Designing a small binder for a DUF4326 protein

The target is a DUF4326 domain-containing protein from Halobacteria, with this sequence: MTENESTRVGHCKQDDCSVYIGRGYDGEAMGDVEIGERGWLGNPYPLDDGYSREESIRLFALDLLERIDEDPQFRKALFDIQGETLGCWCHGLDEEEPACHGDVLARAIDAIQKRE

The starting binder has 69 residues: MSLKDKLELQQEFIEMMGLEDEFKQFLRENHGHHHHHHGDEEAEEELYADQKKFFKHLARELLERKQQQ

Predicted starting complex, target first:
């Protein structure tokens, strides 16, 4: 029995991740680099800058939603990676239940797919 | 995307952020009196506009809090 595929979040070193969603080598994040370049889905609001985890995730979600609304190429790029495994470092931090921007991305990508 | 698709996507974001109750409160505080709606499309346009206002309000609060002591 086949259901709709879901987009998942994995750990870069422990899972077969196909799409990296962390920041680039110089800390580049979403909005700093072109679609597809390292950092294109990175979180601009890291905990290291003093954001709480909740603030970081909410600010990322708001930036993501605005970018999806205003940039059809970005929306298409997200549509094209639906069902992939998104790779980040969030799950390797504390072994606690980390909420991370990857969870927002995975859910948003699936939502775009269902509405296309 | 259609207006309905945009509205549903933005509602999904409100839900994933855990802000449904906050959005309802925002509506109460920013609609001092309720306007009549003639049809579903007018209601959807108004809700979409309210969602956009809520998101701008939320972003401002989060960013201003970070910049203050």

The site is mostly helical. Target residues L59, A61, L62, L64, L65, V104 and A108 form a nonpolar patch, bordered by charged E55, R58, D63, D69, R75, R107 and R115. Names like these always denote the target, while binder residues are given by position.

All structures and outcomes here are computed, with no experimental check. Each round alters the reference, the best design so far, and its swaps carry forward only if they improve on it.

1. The swaps are M to L at position 17, E to Y at 22 and R to E at 65. The methionine touches R58, A61 and L62, and the arginine pairs with E55. Does this variant bind more tightly than the reference? Prediction: No, less tightly. Leucine keeps R58 and A61, but the E55 salt bridge disappears, probably because like charges repel.

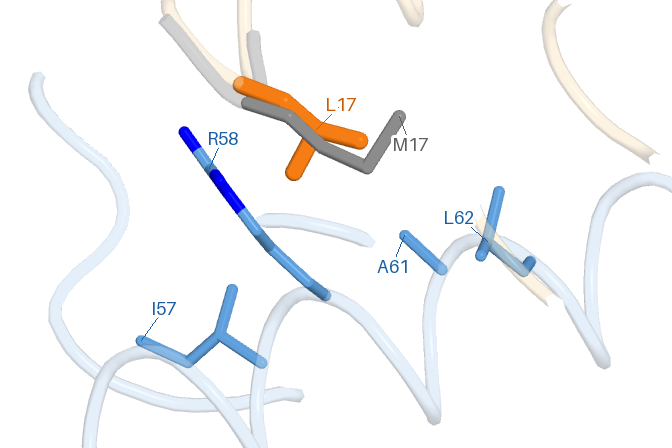
M to L at position 17 near R58, A61 and L62, with the old side chain gray, the new one orange and target residues blue. Dashes in these pictures mark polar contacts in a single prediction; a bond that most other predictions lack is treated as absent in the text.

2. Take M to E at position 17, K to H at 52 and F to V at 55. The methionine lies against A61, the lysine pairs with D69, and the phenylalanine covers L62 and L65. What happens to the interaction? Prediction: It loosens greatly. No reliable binding arrangement emerges, perhaps because a charge meets the patch as nonpolar bulk is removed.

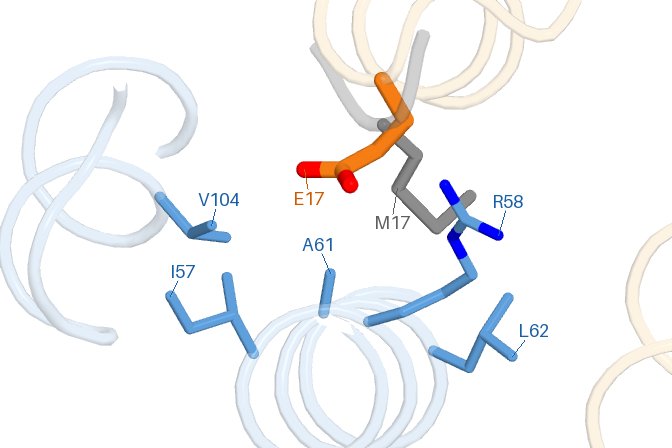
M to E at position 17, near R58, A61 and V104.

3. Do M to L at position 17, E to V at 44 and A to K at 59 improve recognition? The methionine touches R58, A61 and L62, position 44 has no steady partner, and the alanine grazes L59 and L62. Prediction: Yes, recognition improves, and this becomes the reference. Lysine lies against L62 and pairs with D63, likely suiting the patch's edge with its nonpolar stem and charged tip, though no swap is tested alone.

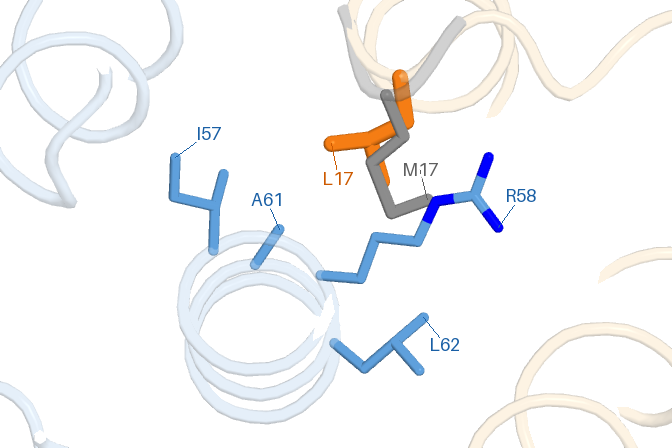
M to L at position 17, near R58 and A61.

4. Consider L to H at position 9, M to R at 16 and R to Y at 65. The leucine touches L65, the methionine V104 and R107, and the arginine E55. Is binding tighter? Prediction: No, it is far weaker. The binder cannot be placed with confidence. Polar groups on the patch and removal of E55's partner are plausible causes.

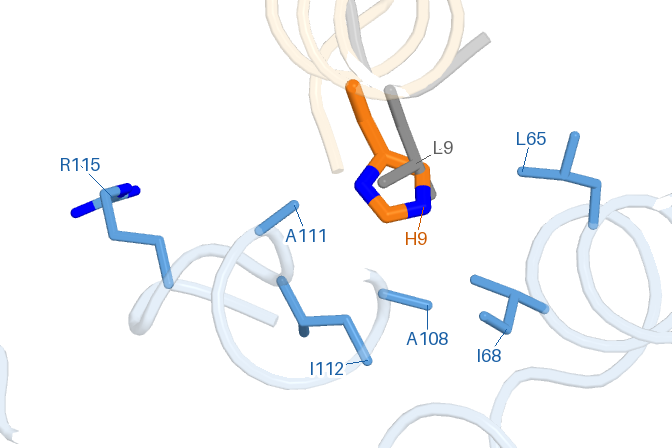
L to H at position 9, near L65 and A108.

5. Next come F to Y at position 13, Y to E at 48 and L to V at 63. The phenylalanine nestles among A61, L64, L65 and A108, the tyrosine hydrogen-bonds to D69, and the leucine touches L59. How does the interaction respond? Prediction: It loosens greatly. The new hydroxyl bonds to V104's backbone but may crowd the pocket, while position 48 lets go of D69 and valine hardly reaches L59.

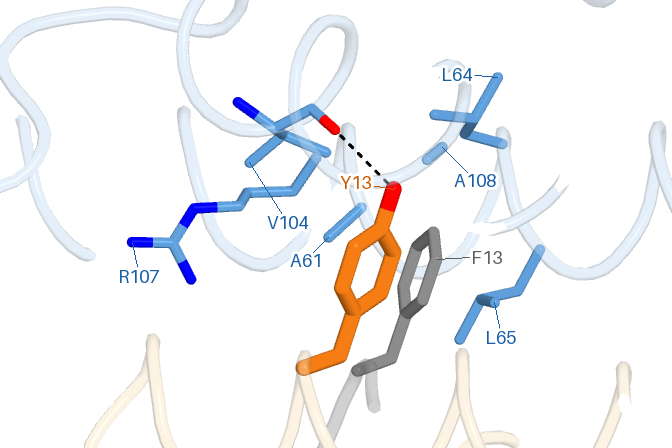
F to Y at position 13, among A61, L65, V104 and A108.

6. Is recognition improved by D to S at position 40, L to M at 58 and K to A at 66? The aspartate has no steady partner, the leucine touches L62, and the lysine meets G50, Y51 and the D49 backbone. Prediction: No, it is essentially unaffected. Methionine grazes L62 and alanine keeps only Y51, suggesting that the lysine's other contacts are dispensable.

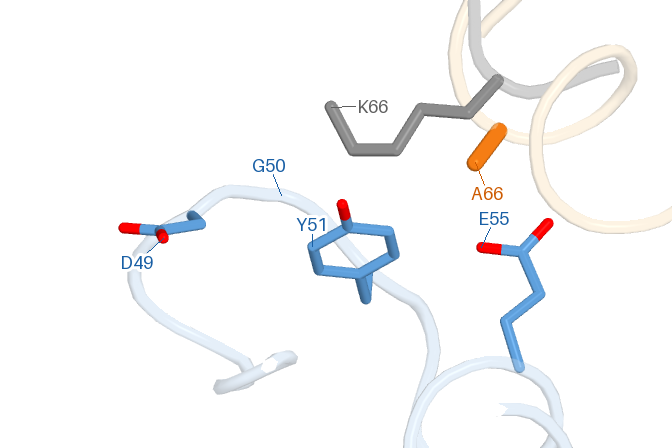
K to A at position 66, near D49, G50 and Y51.

7. The swaps are L to M at position 9, F to Y at 13 and L to A at 58. The first two positions touch L65, and the third L62. Does the variant bind more tightly? Prediction: No, far less tightly. Methionine shifts toward I68 and I112, tyrosine bonds to the V104 and A108 backbones, and alanine scarcely reaches L62. Added hydrogen bonds apparently cannot repay disturbed packing.

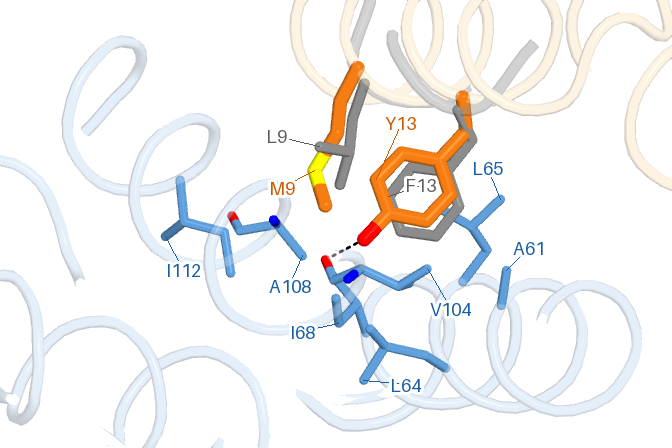
F to Y at position 13 and L to M at 9, near L65, V104 and A108.

8. Take E to Y at position 12, F to Y at 55 and K to L at 66. The glutamate pairs with R107, the phenylalanine covers L62 and L65, and the lysine reaches the Y51 loop. What happens to the interaction? Prediction: It loosens. All three retain some packing, but positions 12 and 15 lose their salt bridges to R107, which may contribute.

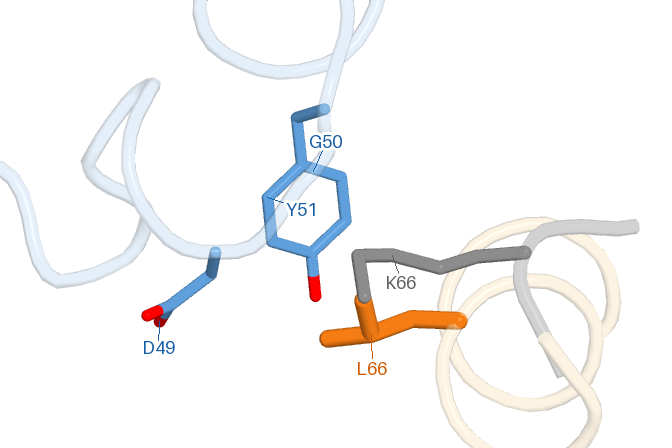
K to L at position 66, near D49, G50 and Y51.

9. Do M to K at position 1, M to D at 16 and L to Q at 63 improve recognition? Position 1 touches R75 and R115, 16 touches V104 and R107, and 63 touches L59. Prediction: No, it stays about the same. Lysine pairs with E116 but sits near positive R75, aspartate keeps only R107, and glutamine skims L59. Gains and losses may cancel.

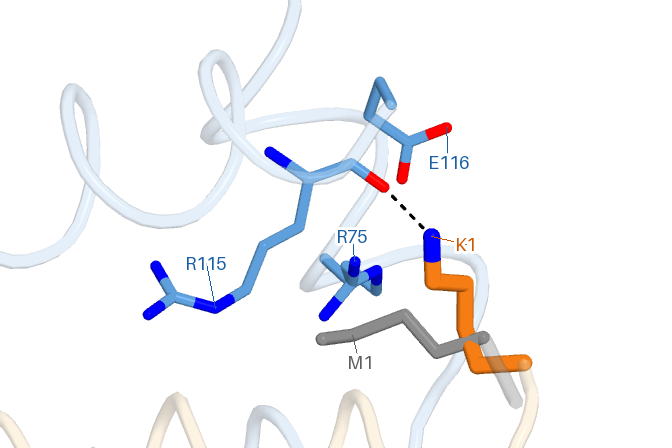
M to K at position 1, near R75, R115 and E116.

10. Consider M to I at position 1, E to P at 15 and F to Y at 55. The methionine meets R75 and R115, the glutamate R107, and the phenylalanine L62 and L65. Is binding tighter? Prediction: No, it is weaker. Tyrosine keeps the ring's partners, but isoleucine and proline make no steady contact. Proline may also distort the binder's first helix.

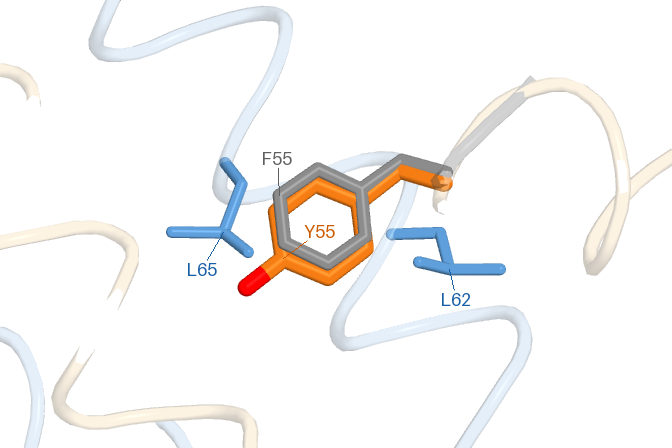
F to Y at position 55, beside L62 and L65.

11. Next come H to P at position 33, L to V at 47 and K to A at 66. Only the lysine steadily touches the target, at the Y51 loop. How does the interaction respond? Prediction: It holds, with no notable change. Alanine rests on Y51, again suggesting that a long side chain is unnecessary there.

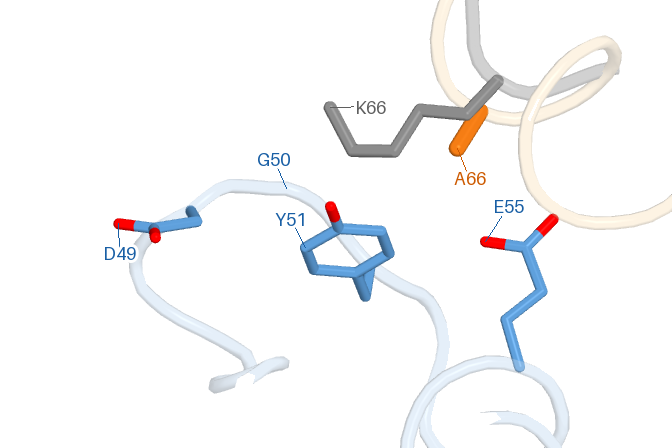
K to A at position 66, near D49 and Y51.

12. Is recognition improved by E to K at position 12, F to L at 55 and K to I at 59? The glutamate pairs with R107, the phenylalanine covers L62 and L65, and the lysine pairs with D63. Prediction: No, it worsens. Leucine and isoleucine touch only L62, and the new lysine touches A111. Losing the charge pairings at the rim is a likely cost.

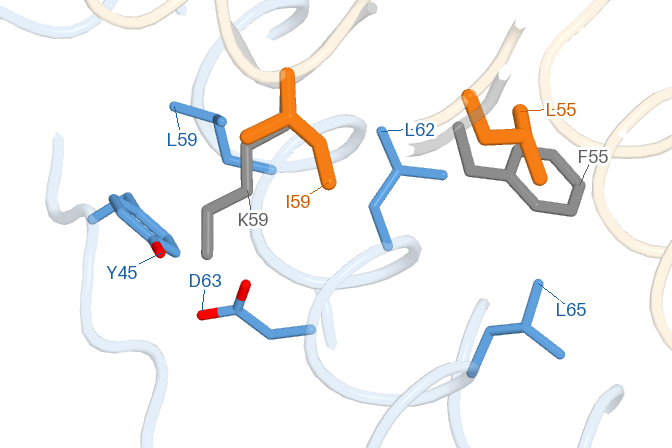
K to I at position 59 and F to L at 55, near L62, D63 and L65.

13. The swaps are E to Q at position 12, L to H at 17 and F to Y at 55. The glutamate meets R107, the leucine A61, and the phenylalanine L62 and L65. Does the variant bind more tightly? Prediction: No, far less tightly. Glutamine only brushes R107, histidine leans on R58, and position 13 loses L64 and A108, suggesting that the central packing slips.

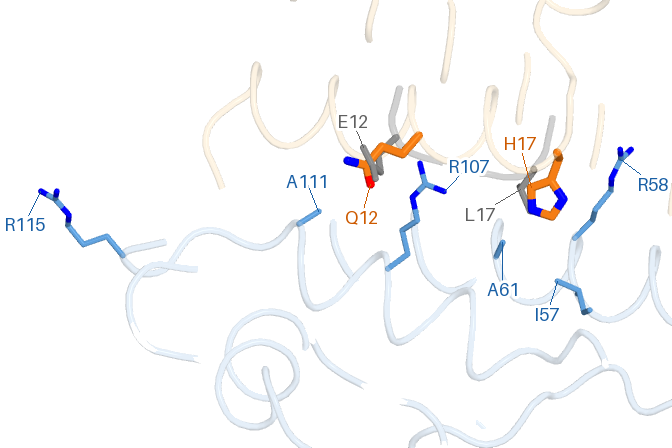
L to H at position 17 and E to Q at 12, near R58, A61 and R107.

14. Take M to Q at position 1, F to I at 55 and L to Y at 58. The methionine touches R75 and R115, the phenylalanine L62 and L65, and the leucine L62. What happens to the interaction? Prediction: Nothing notable; it holds. Glutamine hydrogen-bonds to R75, isoleucine keeps L65, and tyrosine covers L62 while bonding to R58, so the patch seems adequately covered.

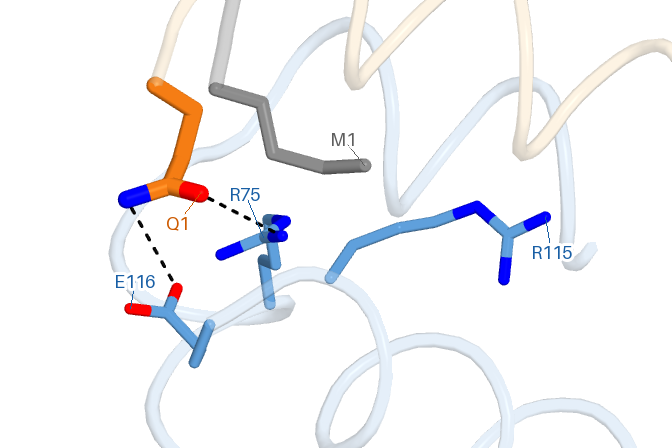
M to Q at position 1, near R75 and R115.

15. Do L to A at position 7, D to I at 50 and K to A at 66 improve recognition? Only the lysine has steady partners, in the Y51 loop. Prediction: Yes, recognition improves, and this becomes the reference. Alanine keeps Y51, position 19 gains R58, and position 12 trades R107 for R115. Earlier variants with alanine at 66 were neutral, so the other swaps may matter, though the contacts do not explain how.

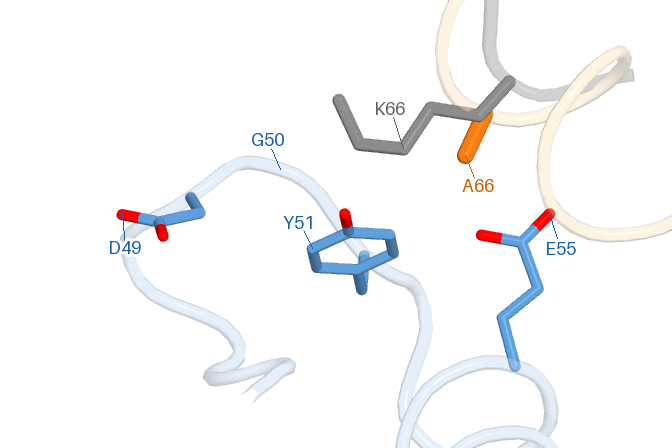
K to A at position 66, near Y51 and E55.

16. Consider D to G at position 5, F to L at 55 and L to M at 58. The aspartate touches R115, the phenylalanine L62 and L65, and the leucine L62. Is binding tighter? Prediction: No, it is about as tight. Glycine and methionine make only glancing contact, while the new leucine holds L62, which apparently suffices here.

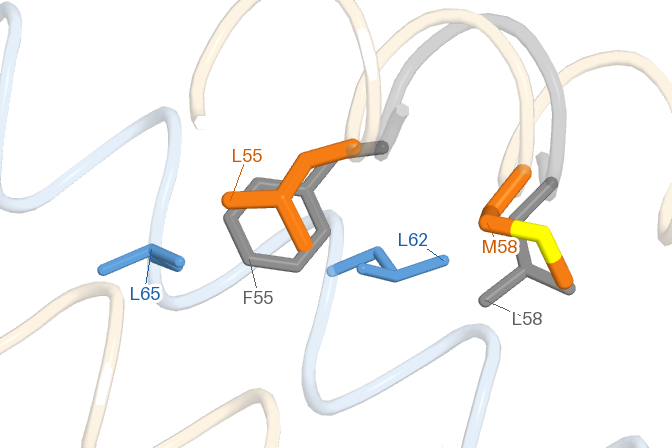
F to L at position 55 and L to M at 58, beside L62 and L65.

17. Next come E to S at position 8, L to K at 62 and A to R at 66. The glutamate pairs with R115, the leucine touches R58 and L59, and the alanine Y51. How does the interaction respond? Prediction: It loosens. Serine hydrogen-bonds to R115 and arginine pairs with E55, but lysine sits beside positive R58, and repulsion may outweigh those bonds.

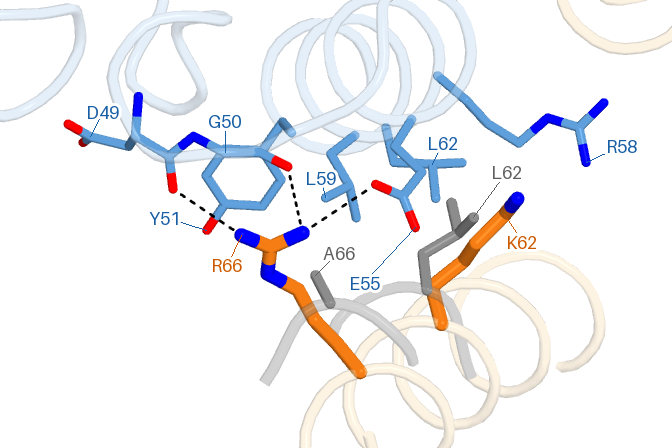
L to K at position 62 and A to R at 66, near Y51, E55 and R58.

18. Is recognition improved by E to Y at position 12, M to H at 16 and L to V at 62? The glutamate pairs with R115, the methionine touches V104 and R107, and the leucine R58 and L59. Prediction: No, it worsens sharply. Tyrosine lies on R107 and A111 without a salt bridge, histidine misses V104, and valine trades R58 for E55. These losses probably add up.

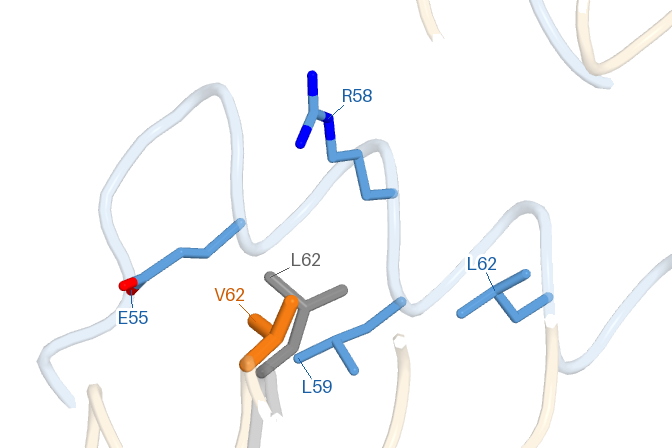
L to V at position 62, near E55, R58 and L59.

19. The swaps are L to W at position 58, L to A at 62 and A to G at 66. Position 58 touches L62, position 62 touches R58 and L59, and position 66 touches Y51. Does the variant bind more tightly? Prediction: No, far less tightly. Tryptophan spans R58 and L62, but alanine keeps only L59 and glycine leaves Y51. Thinner packing and a more flexible third helix may be responsible.

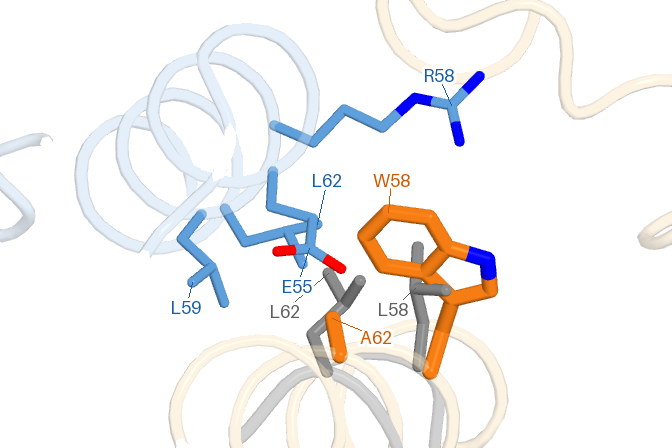
L to A at position 62 and L to W at 58, near R58, L59 and L62.

The best design comes from round 15 and is predicted to bind far better than the start. It carries M to L at position 17, E to V at 44 and A to K at 59, along with L to A at 7, D to I at 50 and K to A at 66.

Its sequence is: MSLKDKAELQQEFIEMLGLEDEFKQFLRENHGHHHHHHGDEEAVEELYAIQKKFFKHLKRELLERAQQQ

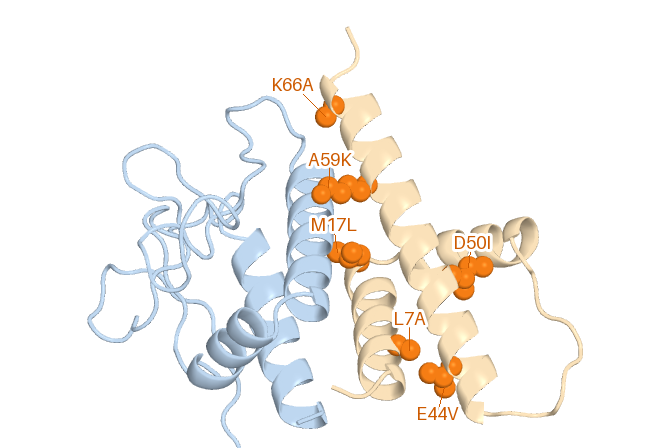
The final complex, with the target pale blue, the binder pale orange and side chains that differ from the start as orange spheres.

Because swaps come in groups, lessons about single positions are inferences. The predictions favor a nonpolar face built from the binder's first and third helices: phenylalanine at position 13 among A61, L64, L65 and A108, with leucines at 9, 17 and 62. Methionine at 16 covers V104, although one variant tolerates aspartate. Positions 55 and 58 cover L62 and L65 with some latitude, accepting leucine or isoleucine at 55 and methionine or tyrosine at 58.

Around that face, the predictions favor complementary charges: glutamates at 8 and 12 toward R115 and R107, lysine at 52 toward D69, lysine at 59 toward D63, and arginine at 65 toward E55. Alanine suffices at 66. They disfavor variants with tyrosine at 13 or 55, polar residues at 9 or 17, proline at 15, no acid at 12, or a smaller or positive side chain at 62.